Target, putative pterin-4-alpha-carbinolamine dehydratase: MTLSNQKCVPCEGGTLPMMLKEAQKYLADLPGWEYKSDRIAKNYKFKNFVETMEFVNKVAALAEEQGHHPNISIVYNKVTLELSTHAIGGLSINDFIMATKIEEIK

Starting nanobody, numbered sequentially along its chain: QLQLVESGGGLVQAGGSMRLSCAASGTISDRVVGWHRQAPGKQRELVAVINKDGTAYDDSVKGRFTISRDNTKNTVYLQMNSLKVEDTAVYYCAADPPRSFGPWYWGQGTQVTVSS

Predicted starting complex, target first:
């Protein structure tokens, strides 16, 4: 079952962070996303600022819908998205669900 | 704001033991704290984490490393047993920020070198 069909759910009691081996399994289907021990991240570049903000706003809408929000860094036409799950101190399946859904944004 | 200082690293023979300490400048009791390591030429990786609900370990260290916390000393420990040459790395402790966003607090790191 693909991650894009899954919904983010809160990580609460008894949830432990995903370690590198499991994270690599999901990253195999997420080109450009990089493991950074406590998070995953991807850099995007756009033609201009308007297109950049259109993408960022679509990410924002998705994050609100899913209840799971990336850190978003914007420098003119470049965006860095970072995903992590604060409550568990690392990566959860939600981070990969979000990354997968973000990659489906047109 | 919160400062983290690692100590306890050094040179140890394979099969030996070592305990790392992560001293915090403030209350660490309900924070998520992790030990990460970065070996030469490799990406940094999470090896152990402690949160309010428990602990977790990377498969490469499970059964050999134990993370623990002493809230009276604002210190998190990493007990490393049965050390292997591949455990050679700079070890960093990191703690979550007060909210879900912003950068994590990181220590400066302590070198662990395991000789054969």
């Amino acid at each position: 079952m693909t991650l894009s069909n899954q919904k983010c759910v809160p990580c609460e009691g008894g949830t432990l962070p995903m370690m590198l081996k499991e994270a690599q399994k999901y990253l195999a289907d997420l080109p450009g996303w990089e493991y950074k021990s406590d998070r995953i991240a991807k850099n995007y570049k756009f033609k201009n600022f308007v297109e950049t903000m259109e993408f960022v706003n679509k990410v924002a809408a998705l994050a609100e819908e899913q209840g799971h929000h990336p850190n978003i860094s914007i420098v003119y036409n470049k965006v860095t998205l970072e995903l992590s799950t604060h409550a568990i101190g690392g990566l959860s399946i939600n981070d990969f669900i979000m990354a997968t859904k973000i990659e489906e944004i047109k | 704001q919160l400062q983290l200082v690692e100590s306890g690293g050094g040179l140890v023979q394979a099969g030996g033991s070592m305990r790392l300490s992560c001293a915090a400048s403030g209350t660490i009791s309900d924070r998520v704290v992790g030990w990460h390591r970065q070996a030469p030429g490799k990406q940094r990786e999470l090896v152990a984490v402690i949160n309010k609900d428990g602990t977790a370990y990377d498969d490469s260290v499970k059964g050999r490393f134990t993370i623990s916390r002493d809230n009276t000393k604002n210190t998190v420990y990493l007990q490393m047993n049965s050390l292997k040459v591949e455990d050679t790395a700079v070890y960093y402790c990191a703690a979550d920020p007060p909210r879900s966003f912003g950068p994590w607090y990181w220590g400066q790191g302590t070198q662990v070198t395991v000789s054969s």

All structures and binding effects described here are computed, not measured.

## Round 1

Problem: What does Asp58Tyr, in the binder's CDR2 loop, do?

Solution: Predicted affinity decreases. Asp58 only grazes target Met19 and Leu20. A ring might seem to suit these hydrophobic neighbours, but the variant cannot be placed reliably, so the cause is unclear. The start remains the working design.

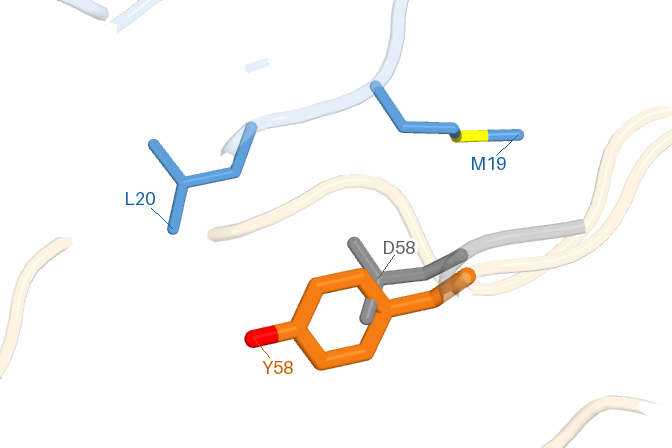
Asp58Tyr near target Met19 and Leu20, with the old side chain gray, the new one orange and target residues blue. The close-ups each come from a single predicted structure, whose polar contacts are dashed; the text follows the consensus of the predictions, so the two can differ.

## Round 2

Problem: How does Trp104His, in CDR3, fare?

Solution: Predicted binding is about the same, so Trp104 stays. Both rings rest on target Gly89, and histidine also packs against and hydrogen-bonds to target Asp38. The binder's framework gains contacts too, but its Asp96 stops packing against target His86, perhaps cancelling the gains.

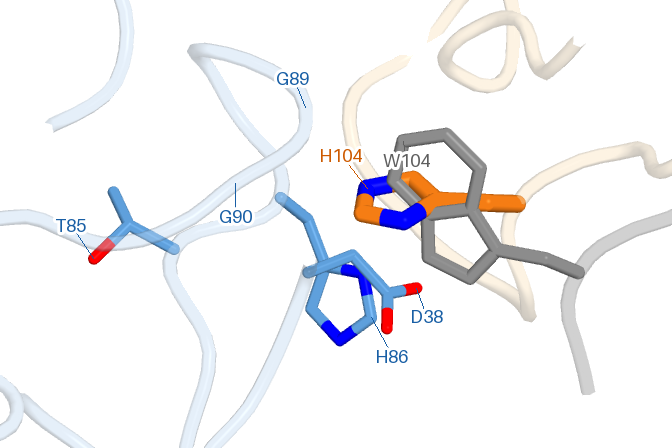
Trp104His with target Asp38, His86 and Gly89.

## Round 3

Problem: What follows from Ala56Trp in CDR2?

Solution: Predicted binding is far weaker, and alanine stays. Its methyl group lies against target Leu16 and Pro17. The variant has no dependable modelled position, possibly because an indole needs more room than this spot offers.

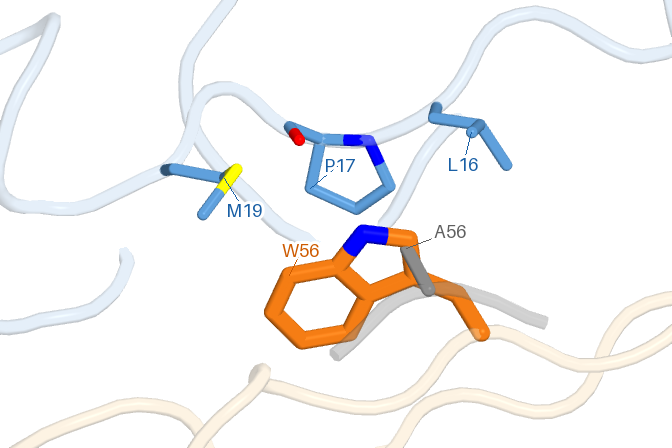
Ala56Trp with target Leu16, Pro17 and Met19.

## Round 4

Problem: Val32Phe + Thr55Trp + Trp104Tyr alters all three CDRs. What happens?

Solution: The set comes out far behind in the prediction and is dropped. Beforehand, Val32 sits against target Ile88 and Gly89, Thr55 brushes target Leu16, and Trp104 meets target Gly89. The new arrangement is uncertain. Crowding is plausible, but no single replacement can be blamed.

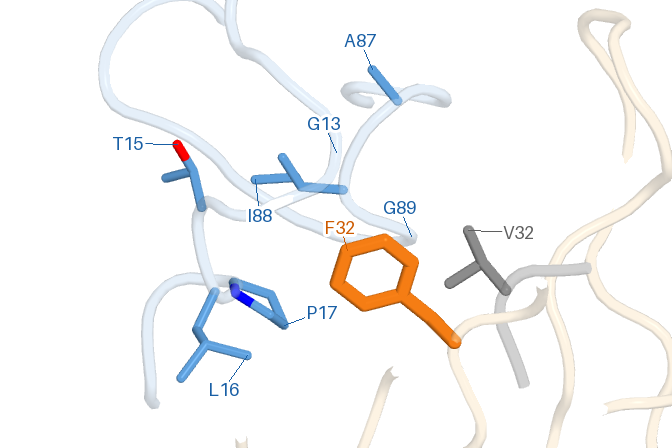
Val32Phe with target Pro17, Ile88 and Gly89.

## Round 5

Problem: How does Trp104Ser compare with the working design?

Solution: Predicted affinity increases, and serine is carried forward. It gives up the ring's packing against target Gly89 and only skims target Asp38 and His86. Binder Asp96 loses its packing on that histidine, but framework Arg44 gains a backbone-to-backbone hydrogen bond with target Ser37 and a salt bridge with target Asp38. Removing the indole may let the framework settle more favorably.

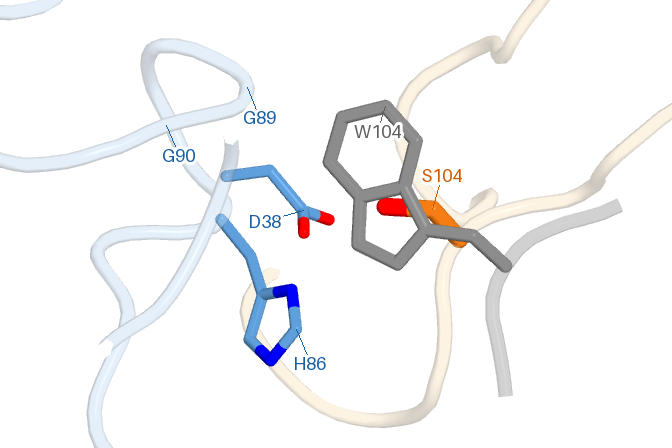
Trp104Ser with target Asp38, His86 and Gly89.

## Round 6

Problem: What is the effect of Ser100Phe in CDR3?

Solution: Predicted affinity hardly moves, and serine stays. A faint contact with target His86 gives way to packing against target His69, which apparently adds little.

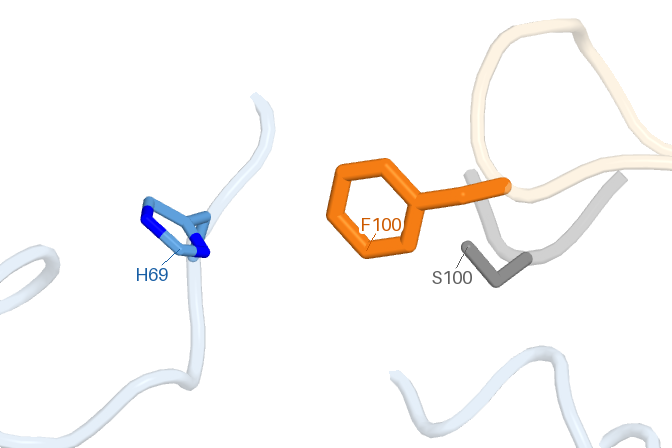
Ser100Phe with target His69.

## Round 7

Problem: How does Lys52Ile + Thr55Trp + Gly102His, spanning CDR2 and CDR3, fare?

Solution: It is predicted to weaken binding greatly and is set aside. Lys52 has no stable partner, while Thr55 and Gly102 lightly touch target Leu16 and His86, respectively. No trustworthy structure explains the loss. Thr55Trp also appears in round 4, making it a suspect without isolating it.

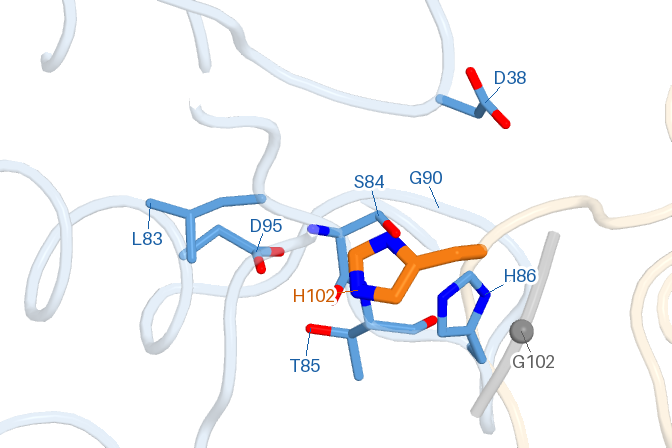
Gly102His, overlaid on the working design's pose, with target Asp38, Ser84 and His86.

## Round 8

Problem: What does Asp96Pro, at the start of CDR3, do?

Solution: Predicted binding is stronger, and proline joins the working design. It packs against target His86, which aspartate by now scarcely reaches. Binder Ser100 gains a backbone hydrogen bond to that histidine, and binder Ser104 bonds to target Arg39, though the Arg44 salt bridge is lost. Proline's rigid ring may both supply packing and steady the loop.

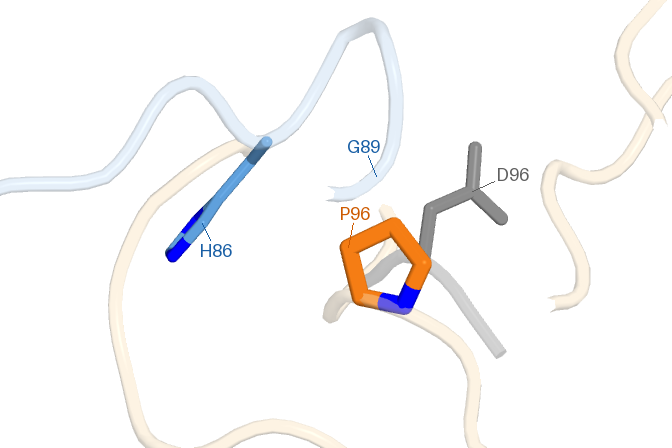
Asp96Pro with target His86 and Gly89.

## Round 9

Problem: What happens with Tyr57Gly in CDR2?

Solution: The prediction is about level, so tyrosine stays. Tyr57 grazes target Met19, whereas glycine grazes target Leu16, and binder Asn51 loses its hydrogen bond to the backbone of target Thr15. The ring seems to contribute little.

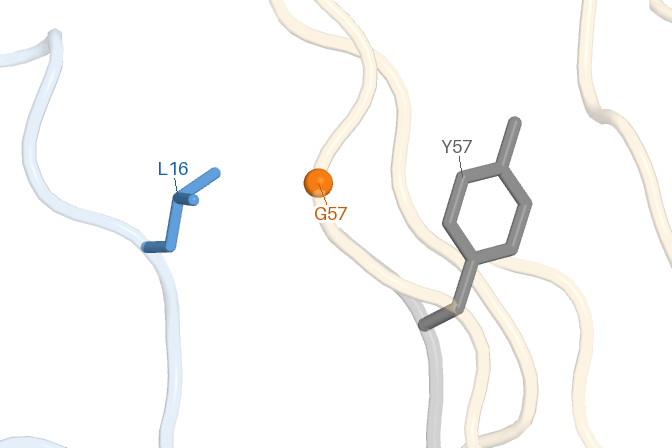
Tyr57Gly near target Leu16, with the old binder overlaid on the new pose.

## Round 10

Problem: Where does Asp53Ser, also in CDR2, land?

Solution: Predicted binding is essentially unchanged, and aspartate is retained. Asp53 lies against target Gly14 and hydrogen-bonds to its backbone, while serine bonds to the backbone of target Gly13. Either short polar side chain appears to suit this glycine pair.

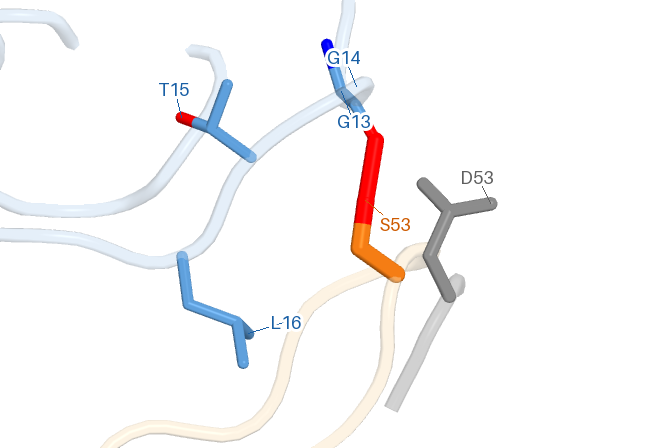
Asp53Ser with target Gly13 and Gly14.

## Round 11

Problem: What does Val49Lys, in CDR2, do?

Solution: Predicted affinity decreases sharply, so valine stays. Val49 rests on the nonpolar ring of target Pro17, and the variant finds no convincing placement. A long, charged side chain is probably costly to bury here.

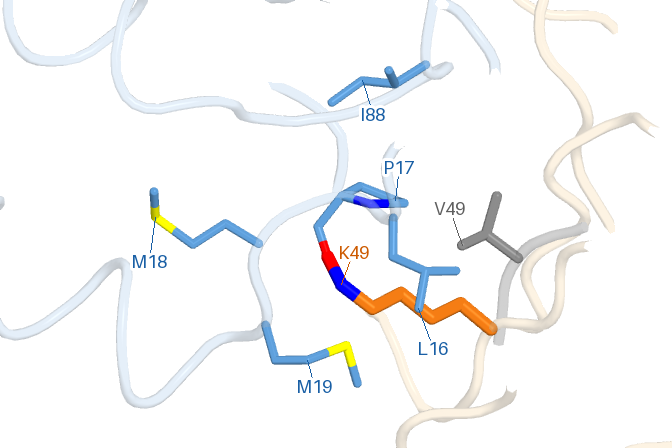
Val49Lys with target Leu16, Pro17 and Met19.

## Round 12

Problem: How does Lys52Arg + Asp53Pro + Gly102Glu compare?

Solution: It falls far behind in the prediction and is discarded. In the working design, Lys52 skims target Gly13 and Gly14, Asp53 bonds to the latter's backbone, and Gly102 brushes target Asn71 and His86. Proline cannot make that bond, and glutamate may crowd CDR3, but the modelled complex is uncertain and the effects cannot be separated.

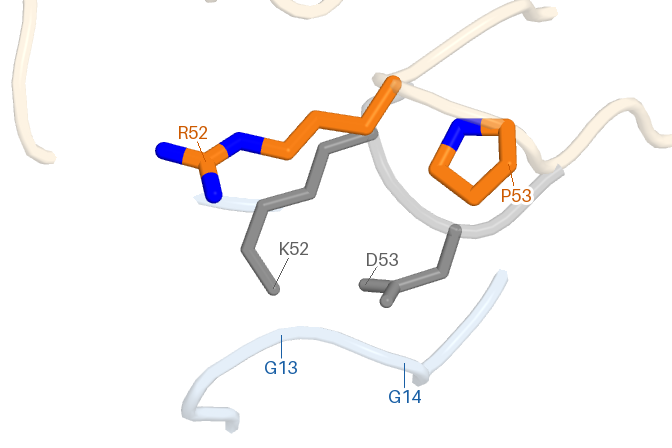
Lys52Arg + Asp53Pro, overlaid on the working design's pose, with target Gly13 and Gly14.

## Round 13

Problem: What is the outcome of Asp58Phe?

Solution: It is predicted to weaken binding, and aspartate remains. Phenylalanine packs against target Leu20, which aspartate only brushes, so contacts do not explain the loss. Together with round 1, this suggests that the position prefers a small or charged side chain to an aromatic one.

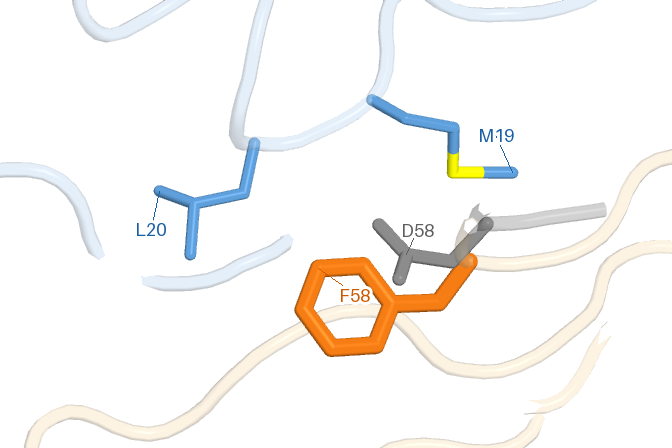
Asp58Phe with target Met19 and Leu20.

## Round 14

Problem: What comes of Val32Ile + Val49Lys + Thr55Ser?

Solution: Predicted binding is much weaker, and none is kept. Ile32 still meets target Ile88 but trades target Gly89 for Leu16 and Pro17. Lys49 lies along target Leu16, Pro17 and Met19, bonding to the proline's backbone, while Ser55 has no lasting contact. Despite some gains elsewhere, framework His36, Gln43 and Leu46 lose packing. Given round 11, lysine is the likeliest cause: added contacts may not repay burying a charge.

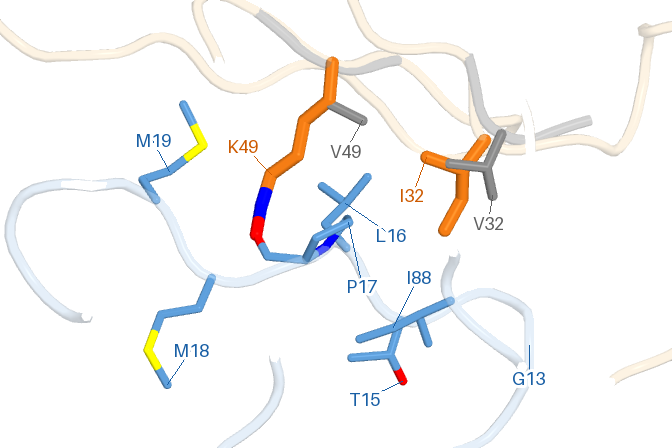
Val32Ile + Val49Lys near target Leu16, Pro17, Met19 and Ile88, with the old binder overlaid on the new pose.

## Round 15

Problem: How does Ala56Gly fare?

Solution: It comes out ahead in the prediction and is adopted. Alanine presses against target Leu16, whereas glycine only skims that residue and target Met19. Elsewhere, binder Arg44 regains its salt bridge with target Asp38, binder Trp106 packs against the same aspartate, and binder Pro96 reaches target Gly89. Less bulk at 56 may improve the overall fit, consistent with round 3.

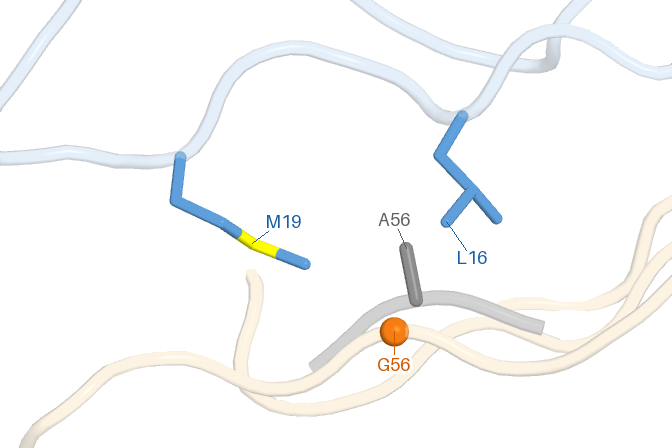
Ala56Gly with target Leu16 and Met19.

## Round 16

Problem: What does Tyr57Phe + Ser100Asp + Ser104Phe do?

Solution: Predicted affinity increases, and all three are kept. Phe57 grazes target Met19 as tyrosine does. Position 100 loses its backbone hydrogen bond to target His86, while binder Gly102 gains one. Phe104 replaces serine's faint contacts with packing against target Asp38, His86 and Gly89. Its ring may fit better than the larger indole, but its share of the gain is not isolated.

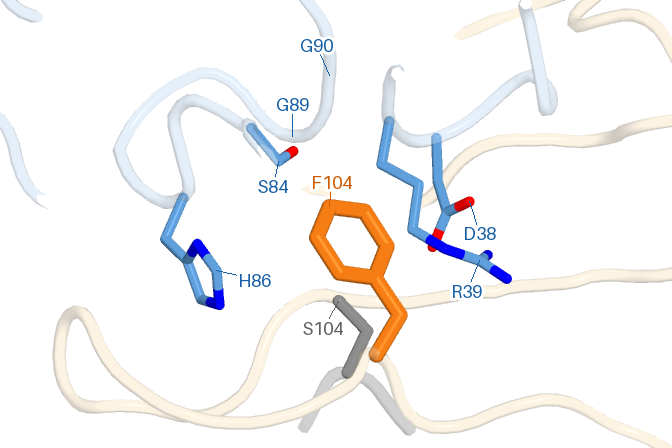
Ser104Phe with target Asp38, His86 and Gly89.

## What the predictions favor

The best design comes from round 16 and carries Ala56Gly + Tyr57Phe + Asp96Pro + Ser100Asp + Trp104Phe. Its predicted binding is far stronger than the start's, and its interface is modelled with confidence.

Final sequence: QLQLVESGGGLVQAGGSMRLSCAASGTISDRVVGWHRQAPGKQRELVAVINKDGTGFDDSVKGRFTISRDNTKNTVYLQMNSLKVEDTAVYYCAAPPPRDFGPFYWGQGTQVTVSS

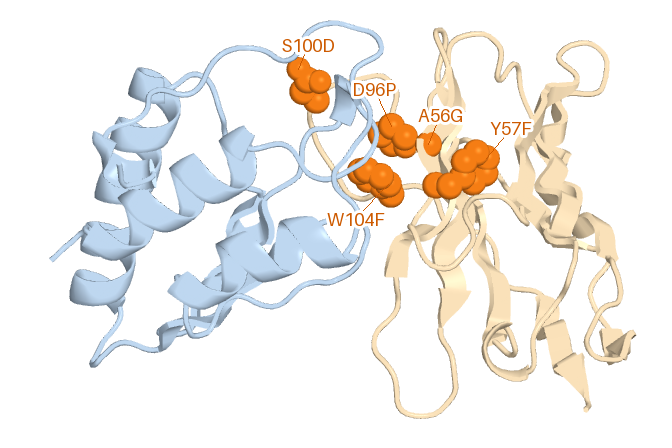
The final complex, with the target pale blue, the binder pale orange and side chains that differ from the start as orange spheres.

The predictions favor nonpolar contacts from binder Val49 and Leu46 on target Pro17, and from binder Val32 on target Ile88 and Gly89. Polar framework residues His36 and Arg44 hold target Ser37 and Asp38, while short polar side chains at binder positions 51 and 53 meet the target backbone around Gly14. CDR3 surrounds target His86 with Pro96, Pro97, the Gly102 backbone and Phe104.

In the binder, glycine is favored at 56 and proline at 96. At 104, serine is preferred to tryptophan, and phenylalanine does well alongside Phe57 and Asp100. The predictions argue against lysine at 49, tryptophan at 56, tyrosine or phenylalanine at 58 and, less certainly, combinations that enlarge 55 or 102.